# Fitting a minibinder to a CHAD domain

How can one small protein cover a surface that mixes greasy side chains with arginines and lysines? Nonpolar groups gain from burial, while buried charges need partners. This site, on a CHAD domain-containing protein from Thermogemmatispora, poses that problem to a 67-residue binder with two helices joined by a loop. All structures and binding effects here are computed, not measured.

Target sequence: MAKAQPVKDLDPCAPATRNARLIALQRLEELYHWSQAATDPQDTASQHHLRIAVKRLRYTLELFQAVLPEACQAVLAELEQLQEELGRLHDHDVLVTLIEAALTEHDTPSEAAEALLPRSLLEAFQSPPSPLQAGLRQLLRRLRRERDAHFQAFRQHWQTLEARSLRQELQALLRD

Starting binder: SKPEKLLNLTIISFDQFLNDPNFDNFDADDDDGDGSGPKSKPKKLFKEIFDEFKQMIKELVAEIKAQ

Computed backbone of the complex, before any changes:
């Protein structure tokens, strides 16, 4: 995972609000570096990076509340919602991976396992898929449909933030 | 002032903590656990550190305002 970039021009002798605003601006720009995450449902890497950038900005705004403009706090609810939406996508991706691995392991027994299996069990592998395999494939289809729905909910929320010009709104608050 | 300088150092220190490459592992909200250890330890430690920094910032801001 890439390290976040250091914030330029921090000065321990400057007013604390100046340093807090510079830090928050940097985290905001890092978040919007990943805006392509809302374009392609298959770009799971960008969605994961956006999730982390959203968390960093959310904690930054929450922690620095006392030294940032109060209006910045209105953004926290939107960031919390984005974090939940992107988290659901990530959780689905992890679960789908586990199920796909289970299906692969079940369909093609290891060479060592074949050497240890009685002939009757080897013959059973040539029969139609087991009820377990059928159940896992049906679960996988359901999870993929749910992932699509979760992505569309995230995308719709993202589009409302774009229509509101949230990036520019927060930039203006932090540059003031 | 001394409280303003301490507030700045606190802010800068926490930003460095949040930007640690292992940050996602400490926050533990994404459930990357593999079953090898308790998942609650990194999340609990992060929350304690976060709450401690938040309290320190509040106290320093109040001290500055009292001047």
């Amino acid at each position: 995972m890439a390290k976040a970039q250091p914030v330029k021009d921090l000065d321990p002798c400057a007013p604390a609000t100046r340093n807090a605003r510079l830090i928050a601006l940097q985290r905001l720009e890092e978040l919007y570096h990943w805006s392509q995450a809302a374009t392609d449902p298959q770009d799971t890497a960008s969605q994961h990076h956006l999730r982390i950038a959203v968390k960093r900005l959310r904690y930054t705004l929450e922690l620095f509340q006392a030294v940032l403009p109060e209006a910045c706090q209105a953004v926290l609810a939107e960031l919390e919602q984005l974090q939940e939406e992107l988290g659901r996508l990530h959780d689905h991706d992890v679960l789908v991976t586990l199920i796909e691995a289970a299906l692969t392991e079940h369909d093609t027994p290891s060479e060592a396992a074949e050497a240890l299996l009685p002939r009757s069990l080897l013959e059973a592998f040539q029969s139609p898929p087991s009820p377990l395999q059928a159940g896992l494939r049906q679960l996988l289809r359901r999870l993929r449909r749910e992932r699509d729905a979760h992505f569309q909910a995230f995308r719709q929320h993202w589009q409302t933030l774009e229509a509101r010009s949230l990036r520019q709104e927060l930039q203006a608050l932090l540059r003031d | 002032s001394k409280p303003e300088k301490l507030l700045n150092l606190t802010i800068i220190s926490f930003d460095q903590f949040l930007n640690d490459p292992n940050f996602d592992n400490f926050d533990a909200d994404d459930d990357d656990g593999d079953g090898s250890g308790p998942k609650s330890k990194p999340k609990k430690l992060f929350k304690e550190i976060f709450d401690e920094f938040k309290q320190m910032i509040k106290e320093l801001v109040a001290e500055i305002k009292a001047q």

Substitutions are always in the binder, and each design is built on and compared with the best design so far.

## Design 1

Q: E4L, F50Q and V61T alter both helices. Glu4 touches target Pro15 and Ala16, Phe50 lies against target Tyr59, Glu62 and Leu63, and Val61 meets target Ala66. Which is predicted to bind more tightly, the variant or the starting binder?

A: The starting binder. Leu4 and Thr61 only graze the target. Gln50 still reaches target Tyr59 and Leu63, but binder Phe53 and Ile57 lose Leu63. Weaker nonpolar packing is a plausible cause.

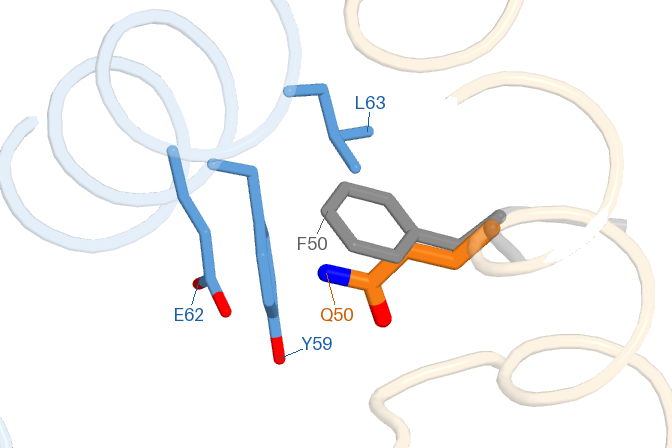
F50Q beside target Tyr59, Glu62 and Leu63, with the old side chain gray, the new one orange and target residues blue. In every panel, a dashed line is a polar contact in that particular model; the text goes by what most predictions agree on, which may be fewer bonds.

## Design 2

Q: Leu7, in the first helix, touches target Ala16. In the loop, Asp24 pairs with target Arg51 and touches Ile52, while Asp27 hydrogen-bonds to target Tyr59. What is the predicted effect of L7M, D24W and D27Q?

A: Unfavourable: binding suffers. Met7 adds target Val67 and Trp24 spreads over target Ile52, Lys55 and Arg56, but Gln27 only brushes Lys55. The extra packing may not repay the lost polar bonds.

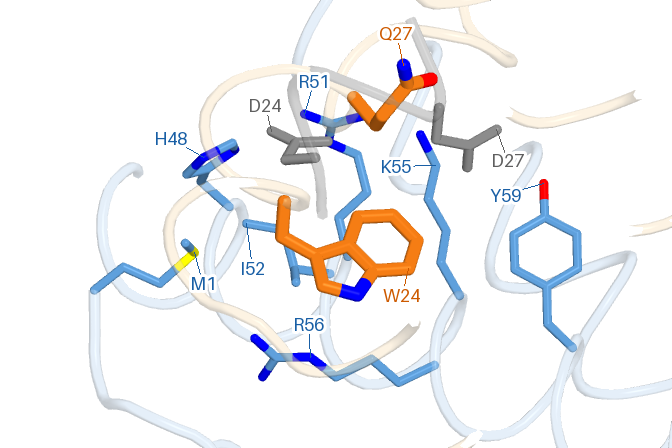
D24W and D27Q near target Arg51, Ile52, Lys55, Arg56 and Tyr59.

## Design 3

Q: Leu18 has a backbone hydrogen bond with target Arg56, Phe50 covers target Tyr59, Glu62 and Leu63, and Ile57 touches target Leu63 and Phe64. Would L18A, F50E and I57M be expected to help or hurt?

A: Hurt, badly. Ala18 scarcely reaches target Arg56, and Met57 trades target Leu63 for Val67. Glu50 puts a negative charge beside target Glu62, so repulsion probably contributes.

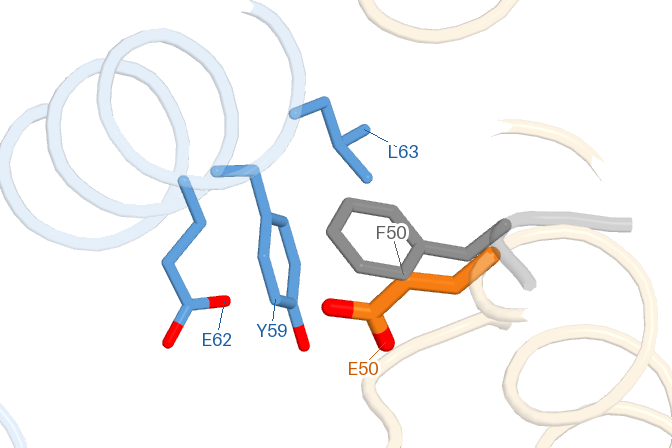
F50E with target Tyr59, Glu62 and Leu63.

## Design 4

Q: D24V replaces the partner of target Arg51, D29N alters a loop residue grazing target Gln83, and F50S replaces the ring on target Tyr59, Glu62 and Leu63. Would these be worth keeping?

A: No, predicted binding declines and the binder shifts position. Val24 and Asn29 make no lasting contact, and Ser50 barely reaches target Leu63. Losing either the salt bridge or the ring could be responsible.

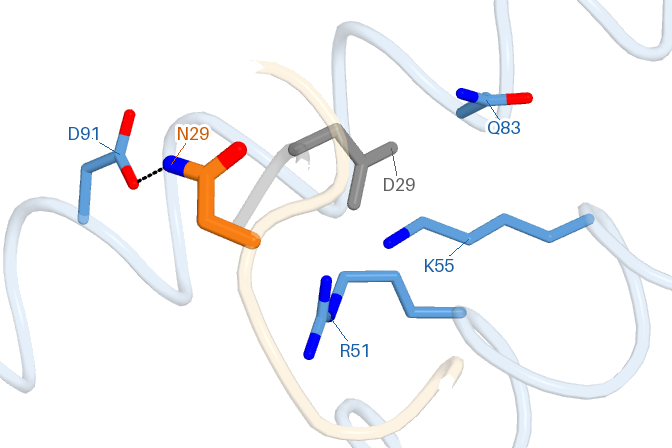
D29N with target Arg51, Lys55, Gln83 and Asp91.

## Design 5

Q: Binder Leu7, Phe46 and Phe53 rest on target Ala16, Tyr59 and Leu63, respectively. Which is predicted to bind more tightly, the L7V, F46M, F53P variant or the best design so far?

A: Neither; they look equivalent. Val7 and Met46 keep their partners, suggesting that other nonpolar side chains can serve. Pro53 barely meets target Leu63, and proline usually disturbs helices, yet no net cost appears.

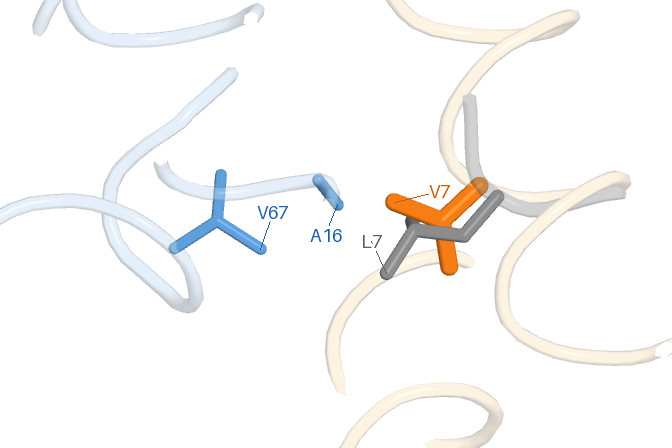
L7V with target Ala16 and Val67.

## Design 6

Q: Asn8 hydrogen-bonds to target Asn19 and the backbone of Pro12 and Ala14. Leu18 bonds to target Arg56, while Lys58 has no lasting contact. Characterise the predicted effect of N8S, L18A and K58D.

A: Unfavourable: binding weakens. Ser8 keeps a similar network, bonding to target Ala14, Ala16 and Asn19, and Asp58 stays clear. Ala18 loses its bond, and binder Phe23 slips off target Lys55 and Arg56, which may explain the decline.

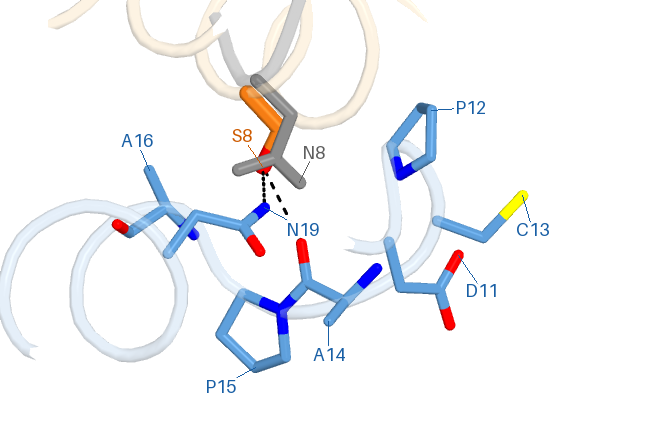
N8S with target Pro12, Ala14, Ala16 and Asn19.

## Design 7

Q: Loop residue Asp20 grazes target Arg56, and second-helix Phe46 packs against target Tyr59. Would D20Y and F46A be expected to help or hurt?

A: Hurt. Neither new residue holds a contact, although binder Phe26 now reaches target Tyr59. Since methionine was tolerated at 46, alanine may simply be too short.

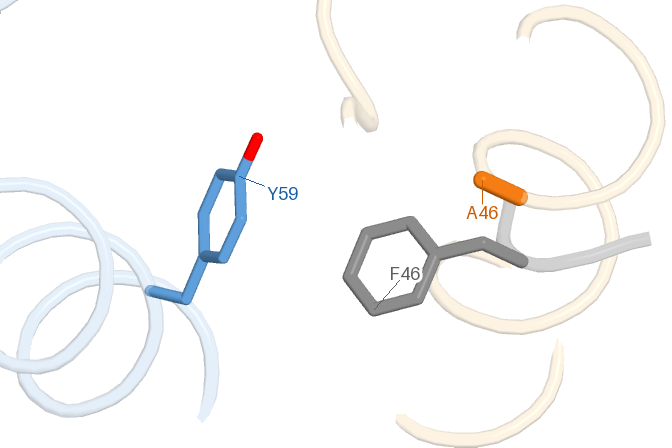
F46A with target Tyr59.

## Design 8

Q: Glu4 touches target Pro15 and Ala16, Lys5 grazes target Pro12 and Cys13, and loop residue Phe23 nestles among target Ile52, Lys55, Arg56 and Tyr59. Would E4D, K5L and F23K be worth adopting?

A: No, modelled binding declines. Leu5 packs against target Pro12, but Asp4 barely reaches it and Lys23 disengages. A ring can lie along the carbon stems of lysine and arginine, whereas another positive charge is probably unwelcome.

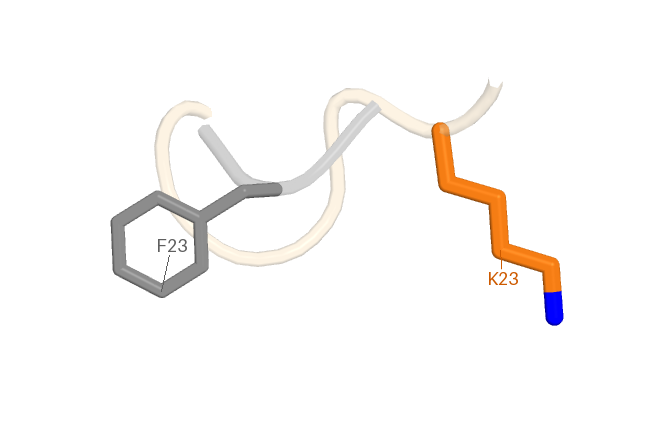
F23K with the old binder laid onto the new pose, and no target residue near enough to draw.

## Design 9

Q: First-helix Asp15 touches target Ile23 and forms a salt bridge with Arg27, while Asp27 bonds to target Tyr59. Which is predicted to bind more tightly, the D15Y, D27A variant or the best design so far?

A: The variant, which becomes the best design so far. Tyr15 packs against target Val7, Leu10, Ile23 and Arg27, with a backbone hydrogen bond to Arg27. Ala27 gains a backbone bond with target Lys55. Burying the ring plausibly outweighs the lost salt bridge, though neither substitution is tested alone.

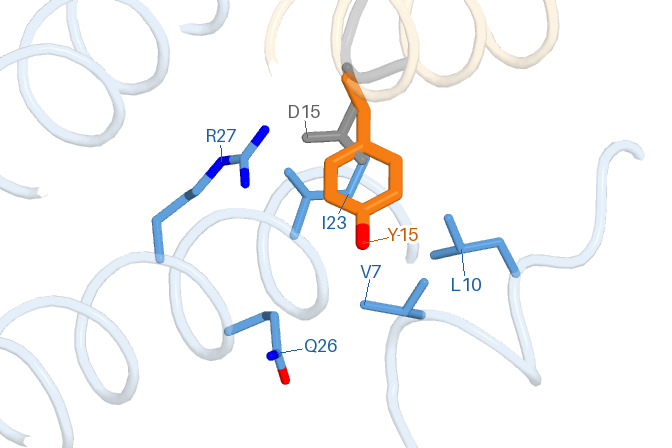
D15Y among target Val7, Leu10, Ile23, Gln26 and Arg27.

## Design 10

Q: Lys5 grazes target Pro12 and Cys13, while Asp24 now pairs with target Arg51 and Lys55 and touches Ile52. What is the predicted effect of K5I and D24N?

A: Neutral: binding is essentially unaltered. Ile5 barely meets target Pro12, and Asn24 keeps Ile52 without the salt bridges. Charge at 24 therefore seems dispensable here; the earlier tryptophan and valine may have fitted poorly, or their companion substitutions may have caused the losses.

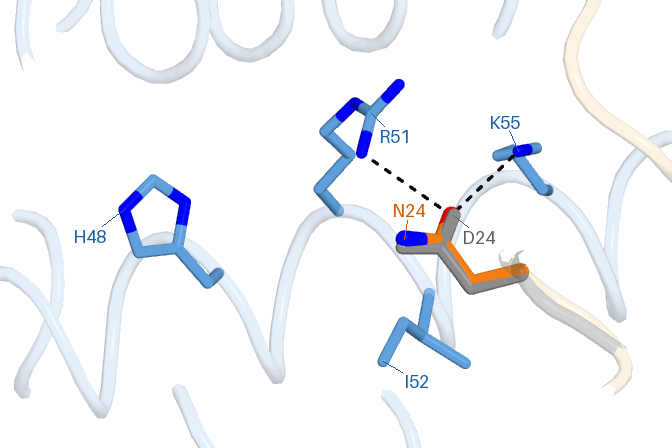
D24N with target His48, Arg51, Ile52 and Lys55.

## Design 11

Q: Lys5 skims target Pro12 and Cys13, and loop residue Asp32 has no regular partner. Would K5L and D32S be expected to help or hurt?

A: Neither, really, so they are not kept. Leu5 packs against target Pro12 and Ser32 stays free. This contact at the rim apparently adds little.

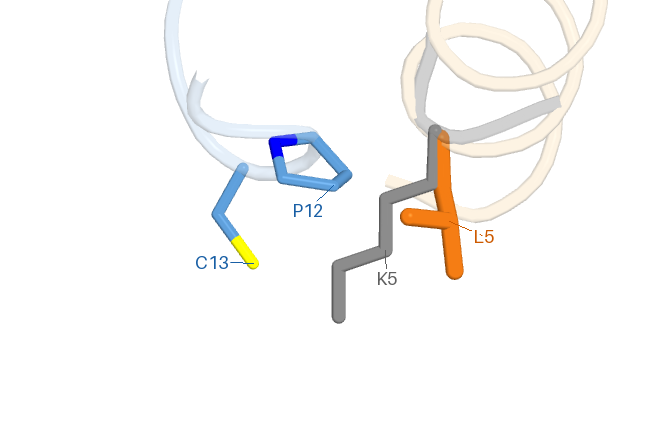
K5L with target Pro12 and Cys13.

## Design 12

Q: Leu9 touches target Pro12, loop residue Gly33 has no lasting contact, and Phe53 rests on target Leu63. Would L9A, G33I and F53L be worth adopting?

A: Yes, predicted binding improves, and all three carry forward. Leu53 keeps target Leu63, while Ala9 and Ile33 hold no contact. Binder Ile11, Ala27 and Asp29 newly touch target Ala20, Tyr59 and Gln83, respectively. The binder may settle more closely, but the substituted residues' own contacts do not explain the gain.

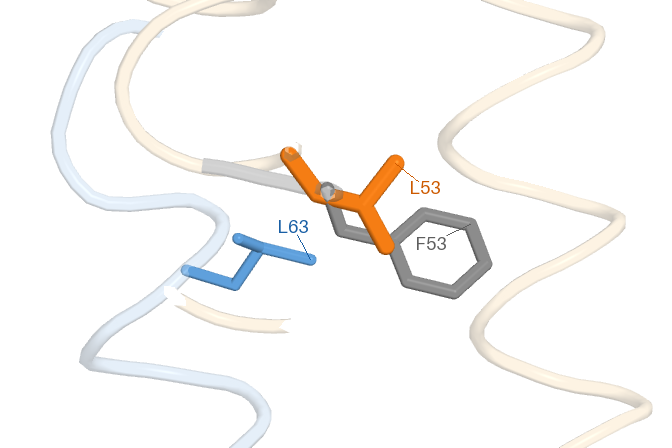
F53L with target Leu63.

## Design 13

Q: Phe14 lies on target Tyr59, Leu63 and Phe64, Leu18 bonds to target Arg56, and Phe23 covers target Lys55, Arg56 and Tyr59. Which is predicted to bind more tightly, the F14Y, L18E, F23D variant or the best design so far?

A: The best design so far, by a wide margin. Glu18 gains a salt bridge with target Arg27, but Tyr14 loses target Tyr59 and Asp23 disengages. Charge pairing seems unable to replace the lost packing.

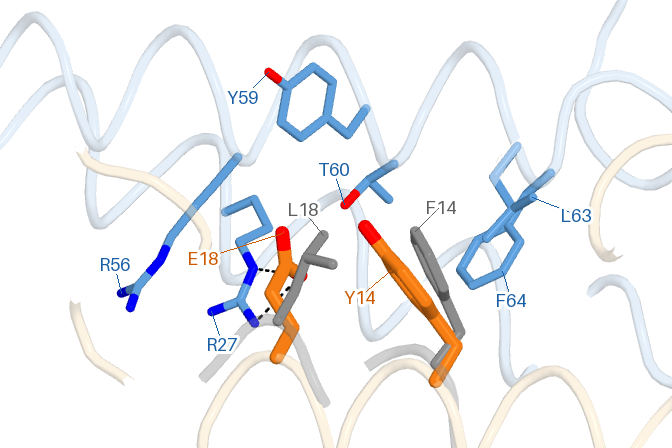
F14Y and L18E with target Arg27, Arg56, Tyr59, Leu63 and Phe64.

## Design 14

Q: Now L18E and F23D come without F14Y, again replacing the partner of target Arg56 and the ring on target Lys55, Arg56 and Tyr59. Characterise their predicted effect.

A: Strongly unfavourable, so the previous loss does not require F14Y. Glu18 keeps the backbone bond with target Arg56, but Asp23 finds no partner. With both charges faring poorly at 23, the missing ring is a likely cause, although Glu18 may share the blame.

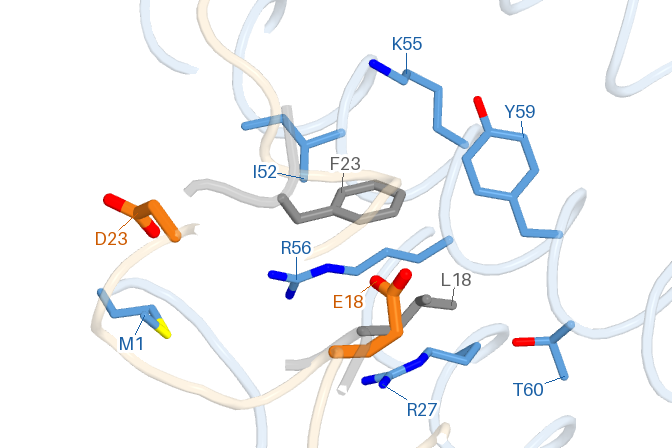
L18E and F23D with target Arg27, Ile52, Lys55, Arg56 and Tyr59.

## Design 15

Q: Asn8 bonds to target Pro12, Ala14 and Asn19. Tyr15 packs among target Val7, Leu10, Ile23, Gln26 and Arg27, bonding to Gln5, Val7, Gln26 and Arg27. Val61 touches target Ala66. Would N8D, Y15K and V61I be expected to help or hurt?

A: Hurt, severely. No reliable bound arrangement emerges, so contacts cannot be assigned. On chemical grounds, Asp8 cannot donate asparagine's side-chain hydrogen bonds, and Lys15 could repel target Arg27.

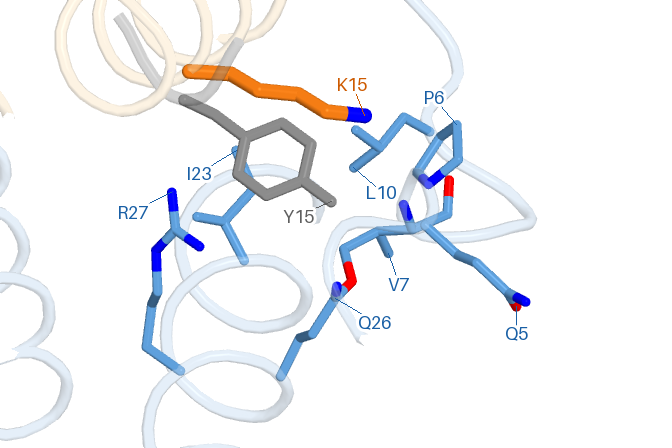
Y15K laid onto the earlier design's pose, with target Val7, Leu10, Ile23, Gln26 and Arg27.

## What this target wants

Design 12 is the overall best, carrying L9A, D15Y, D27A, G33I and F53L. It has a confidently modelled interface and is predicted to bind far better than the starting binder.

Final binder: SKPEKLLNATIISFYQFLNDPNFDNFAADDDDIDGSGPKSKPKKLFKEIFDELKQMIKELVAEIKAQ

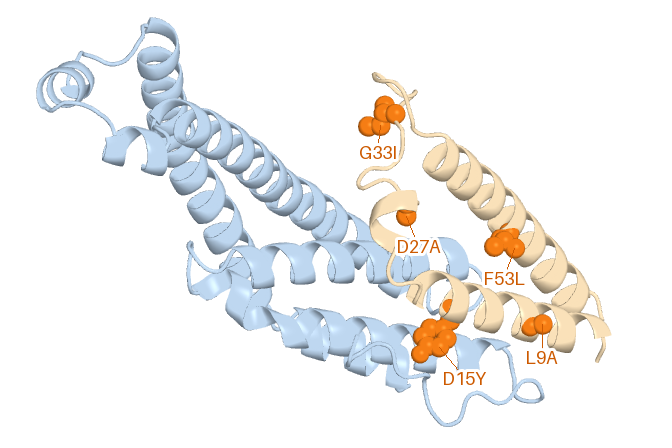
The final complex, with the target pale blue, the binder pale orange and side chains that differ from the start as orange spheres.

Because substitutions came in groups, individual preferences are inferences. In the binder's first helix, the predictions favor tyrosine at 15 for packing and hydrogen bonding, a hydrogen-bond donor at 8, and leucine at 18. In its loop, they favor phenylalanine at 23, alanine at 27, and aspartate or asparagine at 24.

Against target Tyr59, Leu63 and Phe64, they favor a nonpolar face: binder Ile11, Phe14, Phe50 and Ile57, with phenylalanine or methionine at 46 and leucine sufficient at 53. Extra nonpolar bulk at 5 offers little.

The predictions argue against either charge at binder position 23, lysine at 15, alanine at 18 or 46, and polar residues at 50, especially an acid beside target Glu62.